# Editing a minibinder against a pyridoxamine 5'-phosphate oxidase family protein

## The starting design

The starting design is a 92-residue helical minibinder, and its target is a pyridoxamine 5'-phosphate oxidase family protein. All structures and effects described here come from computational prediction, and none has been confirmed by experiment.

Target: MDDPVASVRRALERNRYMVLGTTEPDGTARLSPVFFTHTDARTFYWVSSPDAQHSRNLTARPKVSLVIFDGDKPPVEDKDAVYISATAEQVPDEELEATCPTAFTDSERRGARAFTPHELTGDADLRLYRATAQTHEIHLRGKDPANKKNVDTRLRVDLP

Starting binder: SSEALNNALGAAQAFDADDTTPKYRAKIRATIEQLLEAIPELGDPDNEDDKKFVEELLEEVEQAKSAFDADPAGGMASFQLFEVVRRARARQ

In silico complex, binder last:
């Protein structure tokens, strides 16, 4: 394992989609792939219908999990995965003018487009969501010299 | 044509794998039709590399269309469409 912070950054840079974990009314986990952007691995953004089940779930139960991982690499290559606990919300309408530039700063480079505040409020079908990260963990293989448990586990990463 | 790709990109960015509503399915259907019309106009028709690229993208849209027709949710088609649009836009 090289630098754990670099592992987080690589996972986020190499992947355009994350798996958003939300909780159903009956406590069951729901996993929803969403296209995402982020700032400094601390705030994650995506666009969804407020009527989507994952949107309804997080509105009622805002604690969410995020996973970003290198899903298309061969097993023998270095692969990165980051696991994030977070609190999610719909970005309030009054914050959209300030938030959209930040949420979509990197969109063109990632092959996406920016949304305007008008496209994300009122009669629009879509809204902007954000998740604020509380913890970051990476996968630590059992044979990694830093792994005292000798079984696959997670390493907590403190970002600068 | 640029406008059509931008509209398709927005629709694909906001995909919902679980949405089976008629409104969402109509949006995805419209996106597929827009791509089928816009992609053939990409690049130089006299350039063989451009022609092969266009043919490849059209095949991918047809695959997404087939997935959409087979899947009541339609969400997998949206995921595939985003990748097609991203590649088409990068070529422009």
């Amino acid at each position: 394992m090289d630098d754990p912070v670099a592992s987080v950054r690589r996972a986020l840079e190499r992947n355009r989609y994350m798996v958003l974990g939300t909780t159903e009314p009956d406590g069951t986990a729901r996993l929803s792939p969403v296209f995402f952007t982020h700032t400094d691995a601390r705030t994650f953004y995506w666009v969804s219908s407020p009527d989507a089940q994952h949107s309804r779930n997080l509105t009622a139960r805002p604690k969410v999990s995020l996973v970003i991982f290198d899903g298309d690499k061969p097993p023998v290559e270095d692969k990165d995965a980051v696991y994030i606990s977070a609190t999610a919300e719909q970005v309030p309408d009054e914050e959209l003018e300030a938030t959209c530039p930040t949420a979509f700063t990197d969109s063109e480079r990632r092959g996406a487009r920016a949304f305007t505040p008008h496209e994300l409020t009122g009669d629009a079908d879509l809204r902007l969501y954000r998740a604020t990260a509380q913890t970051h963990e990476i996968h630590l293989r059992g044979k990694d010299p830093a792994n005292k448990k000798n079984v696959d586990t997670r390493l907590r990463v403190d970002l600068p | 044509s640029s406008e059509a790709l931008n509209n398709a990109l927005g629709a694909a960015q906001a995909f919902d794998a679980d949405d089976t509503t008629p409104k969402y399915r109509a949006k995805i259907r419209a996106t597929i039709e827009q791509l089928l019309e816009a992609i053939p106009e990409l690049g130089d028709p006299d350039n063989e590399d451009d022609k092969k690229f266009v043919e490849e993208l059209l095949e991918e849209v047809e695959q997404a269309k087939s997935a959409f027709d087979a899947d009541p949710a339609g969400g997998m088609a949206s995921f595939q469409l985003f990748e097609v649009v991203r590649r088409a836009r990068a070529r422009q």

Binder helix 1 runs along a target loop, with N6, L9 and Q13 meeting the target's A112, R113 and F115, while A14 rests against the target's V47 and L126. Next, binder F15 touches target Y17 and P33, and binder D18 and K23 form salt bridges with target R30 and D125, respectively.

From helix 4, binder F79 meets target Y17, F82 meets target F35, and R89 pairs with target E108. Binder R86 lies against target G111, near the like charge of target R16.

Edits are always to the binder. Each design is compared with its parent, the best design up to that point.

## E60R and F79Y

E60, in helix 3, has no lasting contact with the target, while F79, in helix 4, leans on target Y17. Together the edits are predicted to be advantageous, and this design becomes the parent.

R60 stays off the interface, and Y79 keeps the contact with Y17. Tyrosine preserves the aromatic ring and adds a hydroxyl, while E60R makes the binder less negative. Either could matter, and the contacts do not say which.

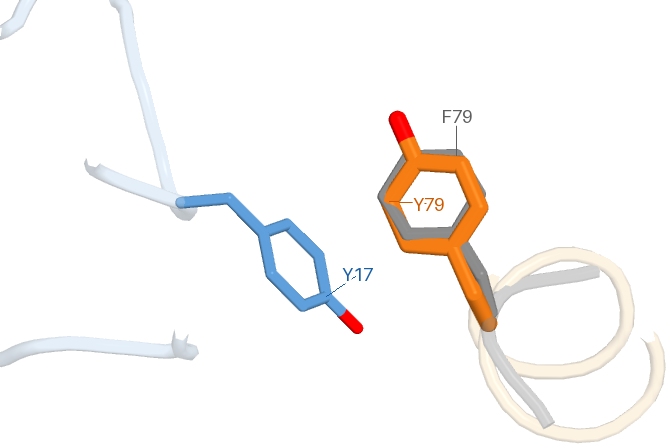
Binder edit F79Y beside target Y17, with the old side chain in gray, the new one in orange and target residues in blue. In every panel, a dashed line is a polar contact in that particular model; the text goes by what most predictions agree on, which may be fewer bonds.

## L9D

L9, in helix 1, lies against target A112 and R113. With aspartate here, predicted affinity decreases sharply.

The model no longer places the binder reliably. Although aspartate might seem a good partner for arginine, this spot probably needs leucine's nonpolar bulk, and covering a carboxylate carries a desolvation cost.

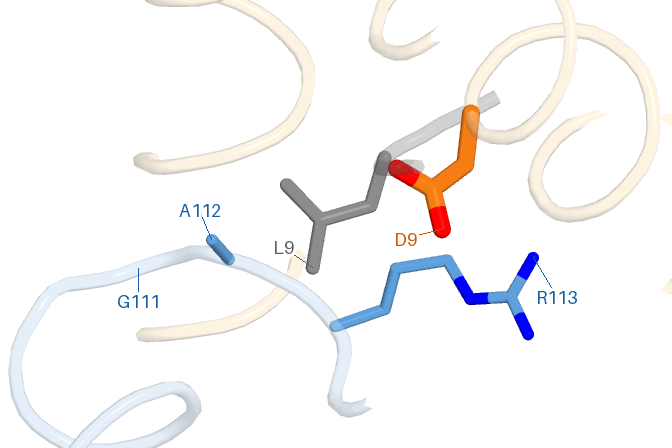
L9D with target G111, A112 and R113.

## K23G

K23, in helix 2, forms a salt bridge with target D125. Replacing it with glycine is expected to hurt badly.

No convincing bound arrangement emerges. Glycine removes the positive charge and also favors helices poorly, so the cause could be the lost bridge, a loosened helix 2, or both.

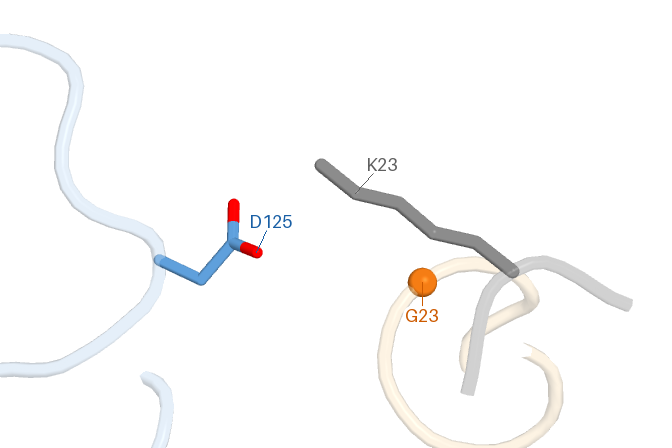
K23G with target D125.

## N6S and K23G

N6, in helix 1, touches target R113 and shares a backbone hydrogen bond with it. Its edit is combined with removal of K23, the partner of target D125. This design is far less likely to bind, by the model.

Its position on the target is uncertain. K23G does the same alone, so little can be learned about N6S here, except that it offers no rescue.

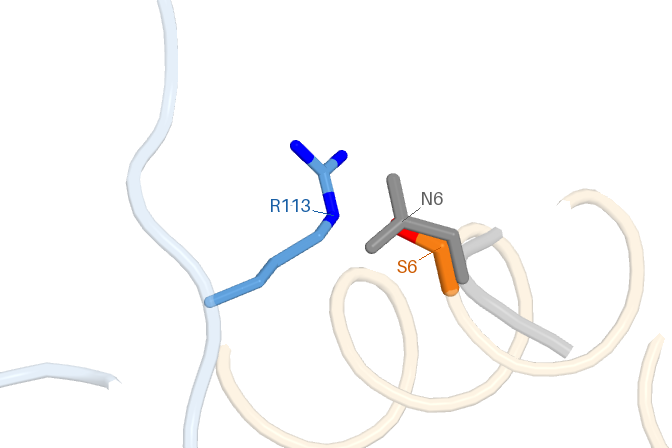
N6S with target R113.

## F15M

F15 sits in the loop after helix 1, against target Y17 and P33. Methionine is predicted to be severely damaging.

The binder loses its well-defined placement. Methionine is hydrophobic too, but flexible and without a ring. Tyrosine and proline both stack well with flat aromatic faces, which suggests that shape matters here as well as hydrophobicity.

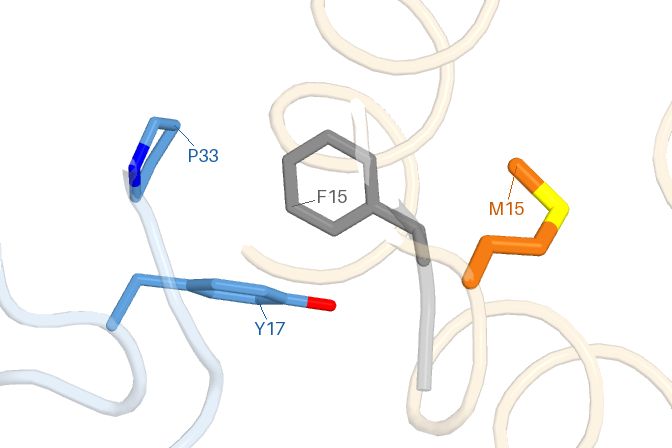
F15M with target Y17 and P33.

## D18V and K27A

Loop residue D18 makes a salt bridge with target R30, and K27, in helix 2, only grazes target D125. Predicted affinity falls steeply when both are replaced.

The model cannot settle on a complex. Valine cannot pair with arginine, making D18V the more obvious suspect, but neither edit is tested alone.

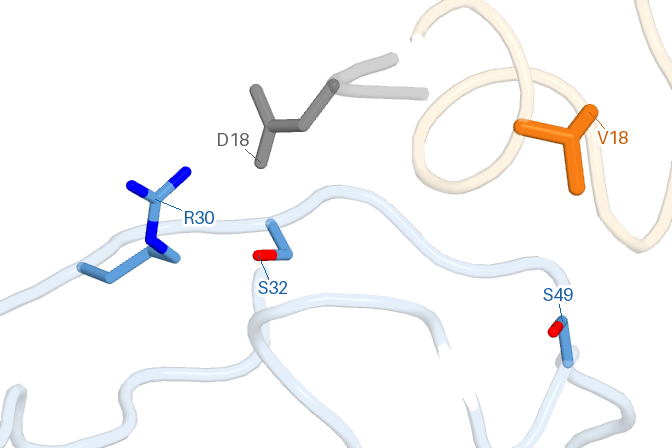
D18V laid onto the parent's pose, with target R30, S32 and S49.

## S78A

S78, in helix 4, makes no consistent contact with the target. Alanine is expected to help, and this design becomes the parent, carrying E60R and F79Y with it.

A78 makes no consistent contact either, so the interface offers no direct explanation. Alanine favors helices more than serine does and may steady the helix that presents Y79, F82, R86 and R89.

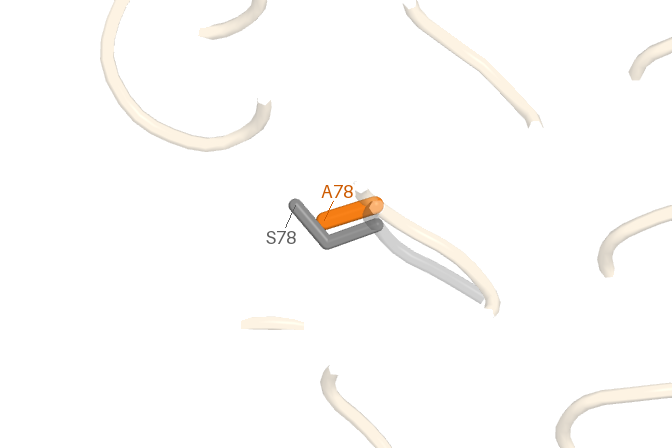
S78A, with no target residue close enough to be drawn.

## R86E and R89H

Both positions are in helix 4. R86 rests on target G111, while R89 forms a salt bridge with target E108 and a hydrogen bond to the backbone of target A112. The pair of edits is predicted to be highly damaging.

E86 only brushes target R16 and G111, and H89 keeps just a faint contact with A112. Elsewhere, binder F15 loses target Y17 and P33, and binder Y79 loses Y17, which binder F82 now touches. Histidine is shorter than arginine and mostly uncharged, so losing the E108 bridge may let the binder shift, though R86E could contribute too.

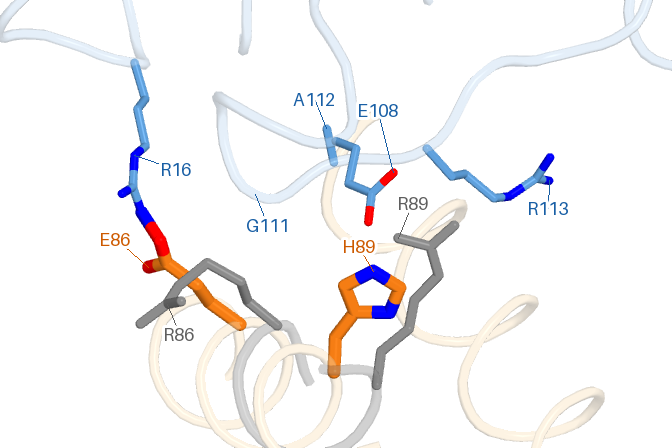
R89H and R86E with target R16, E108, G111, A112 and R113.

## T20D and M76D

Neither loop residue T20 nor M76, in helix 4, is in regular contact with the target. With aspartate at both, the design is much less likely to bind, by the model.

No dependable pose is found, and the contacts do not explain why. The added negative charge, or a disturbance of helix 4, may be responsible.

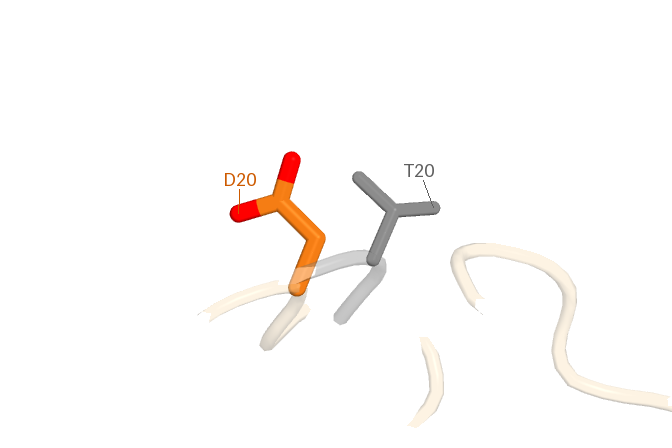
T20D, with no target residue close enough to be drawn.

## D71M and F82Q

D71 lies in a loop without stable target contacts, whereas F82, in helix 4, nestles against target F35 and A112. The combination is expected to hurt greatly.

The binder's placement becomes unreliable. A polar amide seems a poor match for those nonpolar partners, but this design alone cannot separate the two edits.

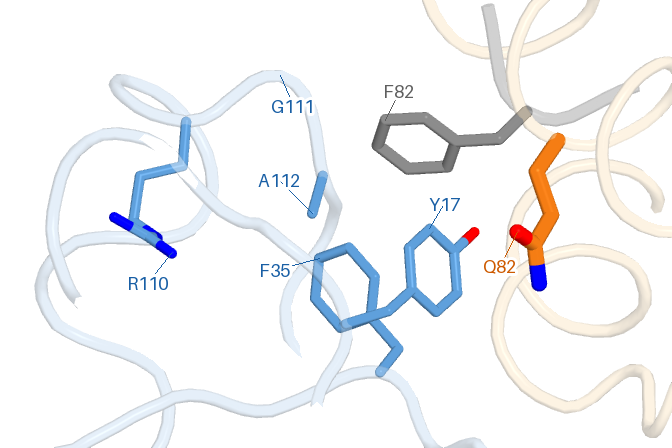
F82Q laid onto the parent's pose, with target Y17, F35, R110, G111 and A112.

## K27E and R89E

K27, in helix 2, has no persistent target contact in this parent. R89 holds target E108 and the backbone of target A112. Reversing both charges brings a large decrease in predicted affinity.

The model finds no trustworthy complex. Glutamate at 89 would face the like charge of E108 and could not donate the hydrogen bond to A112. This fits the result with H89, although both designs include a second edit.

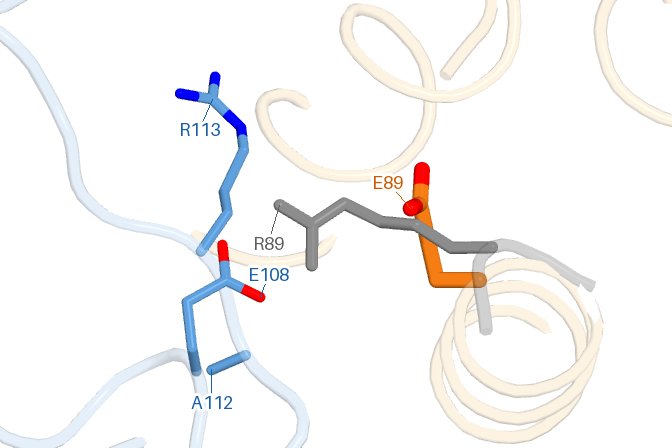
R89E laid onto the parent's pose, with target E108, A112 and R113.

## D71M

The loop edit now appears alone, at a position that does not engage the target. It is predicted to be tolerated, with essentially no change, and the parent is kept.

M71 also stays clear of the target, which probably explains why the side chain matters so little.

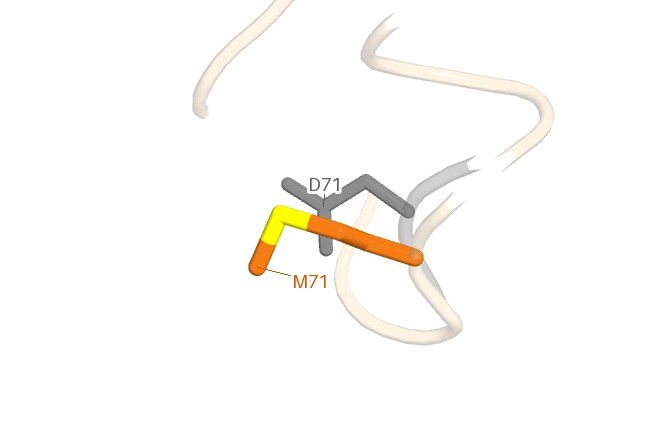
D71M, with no target residue close enough to be drawn.

## N6S and D71M

N6 contacts target R113 and shares a backbone hydrogen bond with it, while D71 is off the interface. Predicted affinity decreases, and the edits are not kept.

S6 retains the hydrogen bond but loses the packing against R113, and M71 gains no contact. Since D71M is neutral alone, the shorter serine is the likely cause.

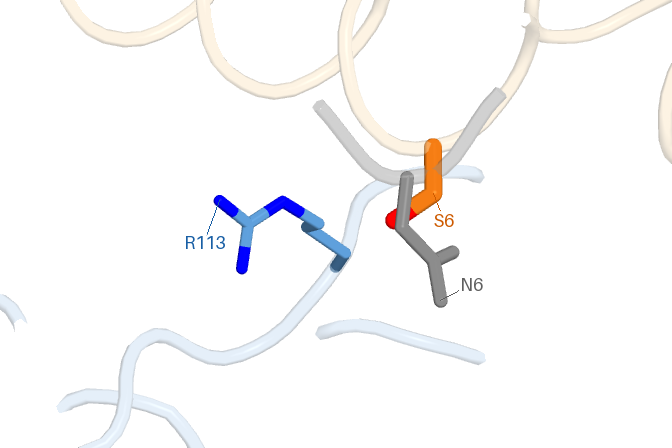
N6S with target R113.

## R25M

R25, in helix 2, has no sustained contact with the target. Methionine here is predicted to be very damaging.

M25 does not engage the target either, yet the interface shifts. Binder F15 loses target Y17, while binder D18 gains packing against target R30 and Q53 and a hydrogen bond to the backbone of target H54. R25 may help position the loop carrying F15 and D18, and the new contacts apparently do not compensate.

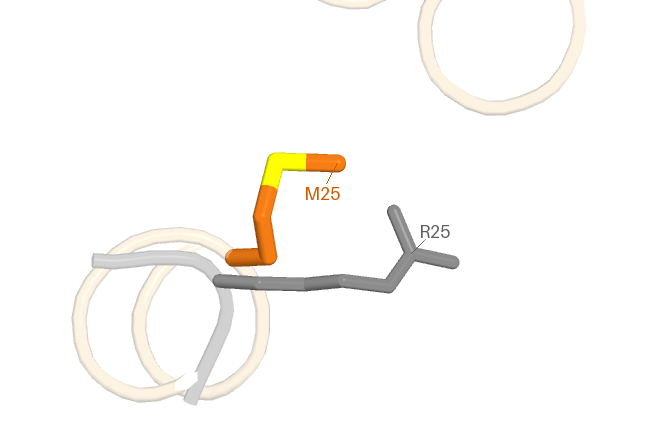
R25M, with no target residue close enough to be drawn.

## F82Q

This time F82, which sits against target F35 and A112, is edited alone. The design is far less likely to bind, by the model.

Again no reliable pose appears, so F82Q is enough to account for the result of its pairing with D71M. Glutamine probably cannot replace the broad nonpolar face that phenylalanine offers F35.

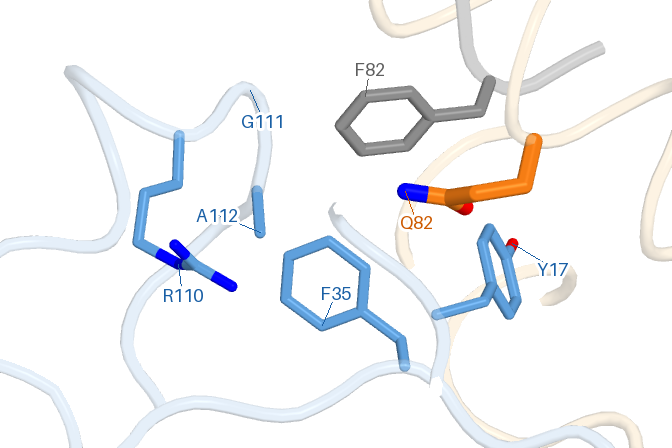
F82Q with target Y17, F35, R110, G111 and A112.

## The best design

The best design overall carries E60R, S78A and F79Y. It has a confidently modelled interface and is predicted to bind far better than the start.

Final binder: SSEALNNALGAAQAFDADDTTPKYRAKIRATIEQLLEAIPELGDPDNEDDKKFVEELLERVEQAKSAFDADPAGGMAAYQLFEVVRRARARQ

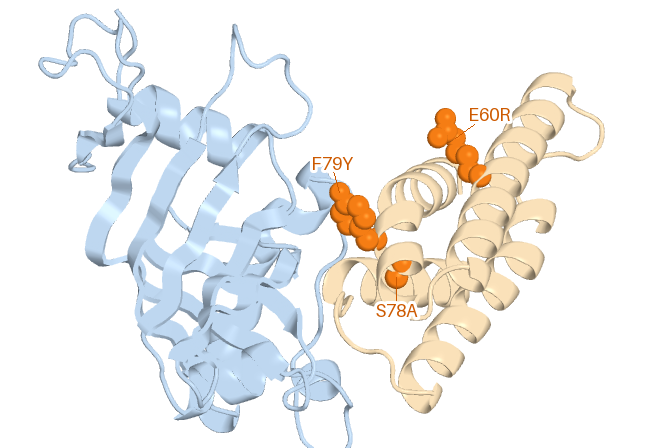
The whole final complex, with the target in pale blue, the binder in pale orange and the side chains that differ from the start as orange spheres.

## What this target wants

The predictions favor aromatic rings on the target's strands: binder F15 against Y17 and P33, Y79 against Y17, and F82 against F35 and neighboring A112. Along the target's A112 and R113, they favor nonpolar leucine at binder position 9 and asparagine over serine at 6. Binder Q13, hydrogen-bonded to the backbone of target R113, and A14, against target V47 and L126, also belong to this interface but are never varied.

The modelled charge pairs call for an acid at binder 18, facing target R30, and arginine at 89, facing target E108, with R86 beside target G111. Evidence for these comes only from paired edits. Lysine is favored over glycine at 23, although its bridge to target D125 is not among the final contacts.

The predictions argue against putting polar or charged groups in place of L9 or F82, removing the ring at 15, or breaking the charge pairs. They also caution against treating positions off the interface as free: 71 accepts methionine and 78 benefits from alanine, but R25M and the T20D and M76D pair are expected to cost a great deal.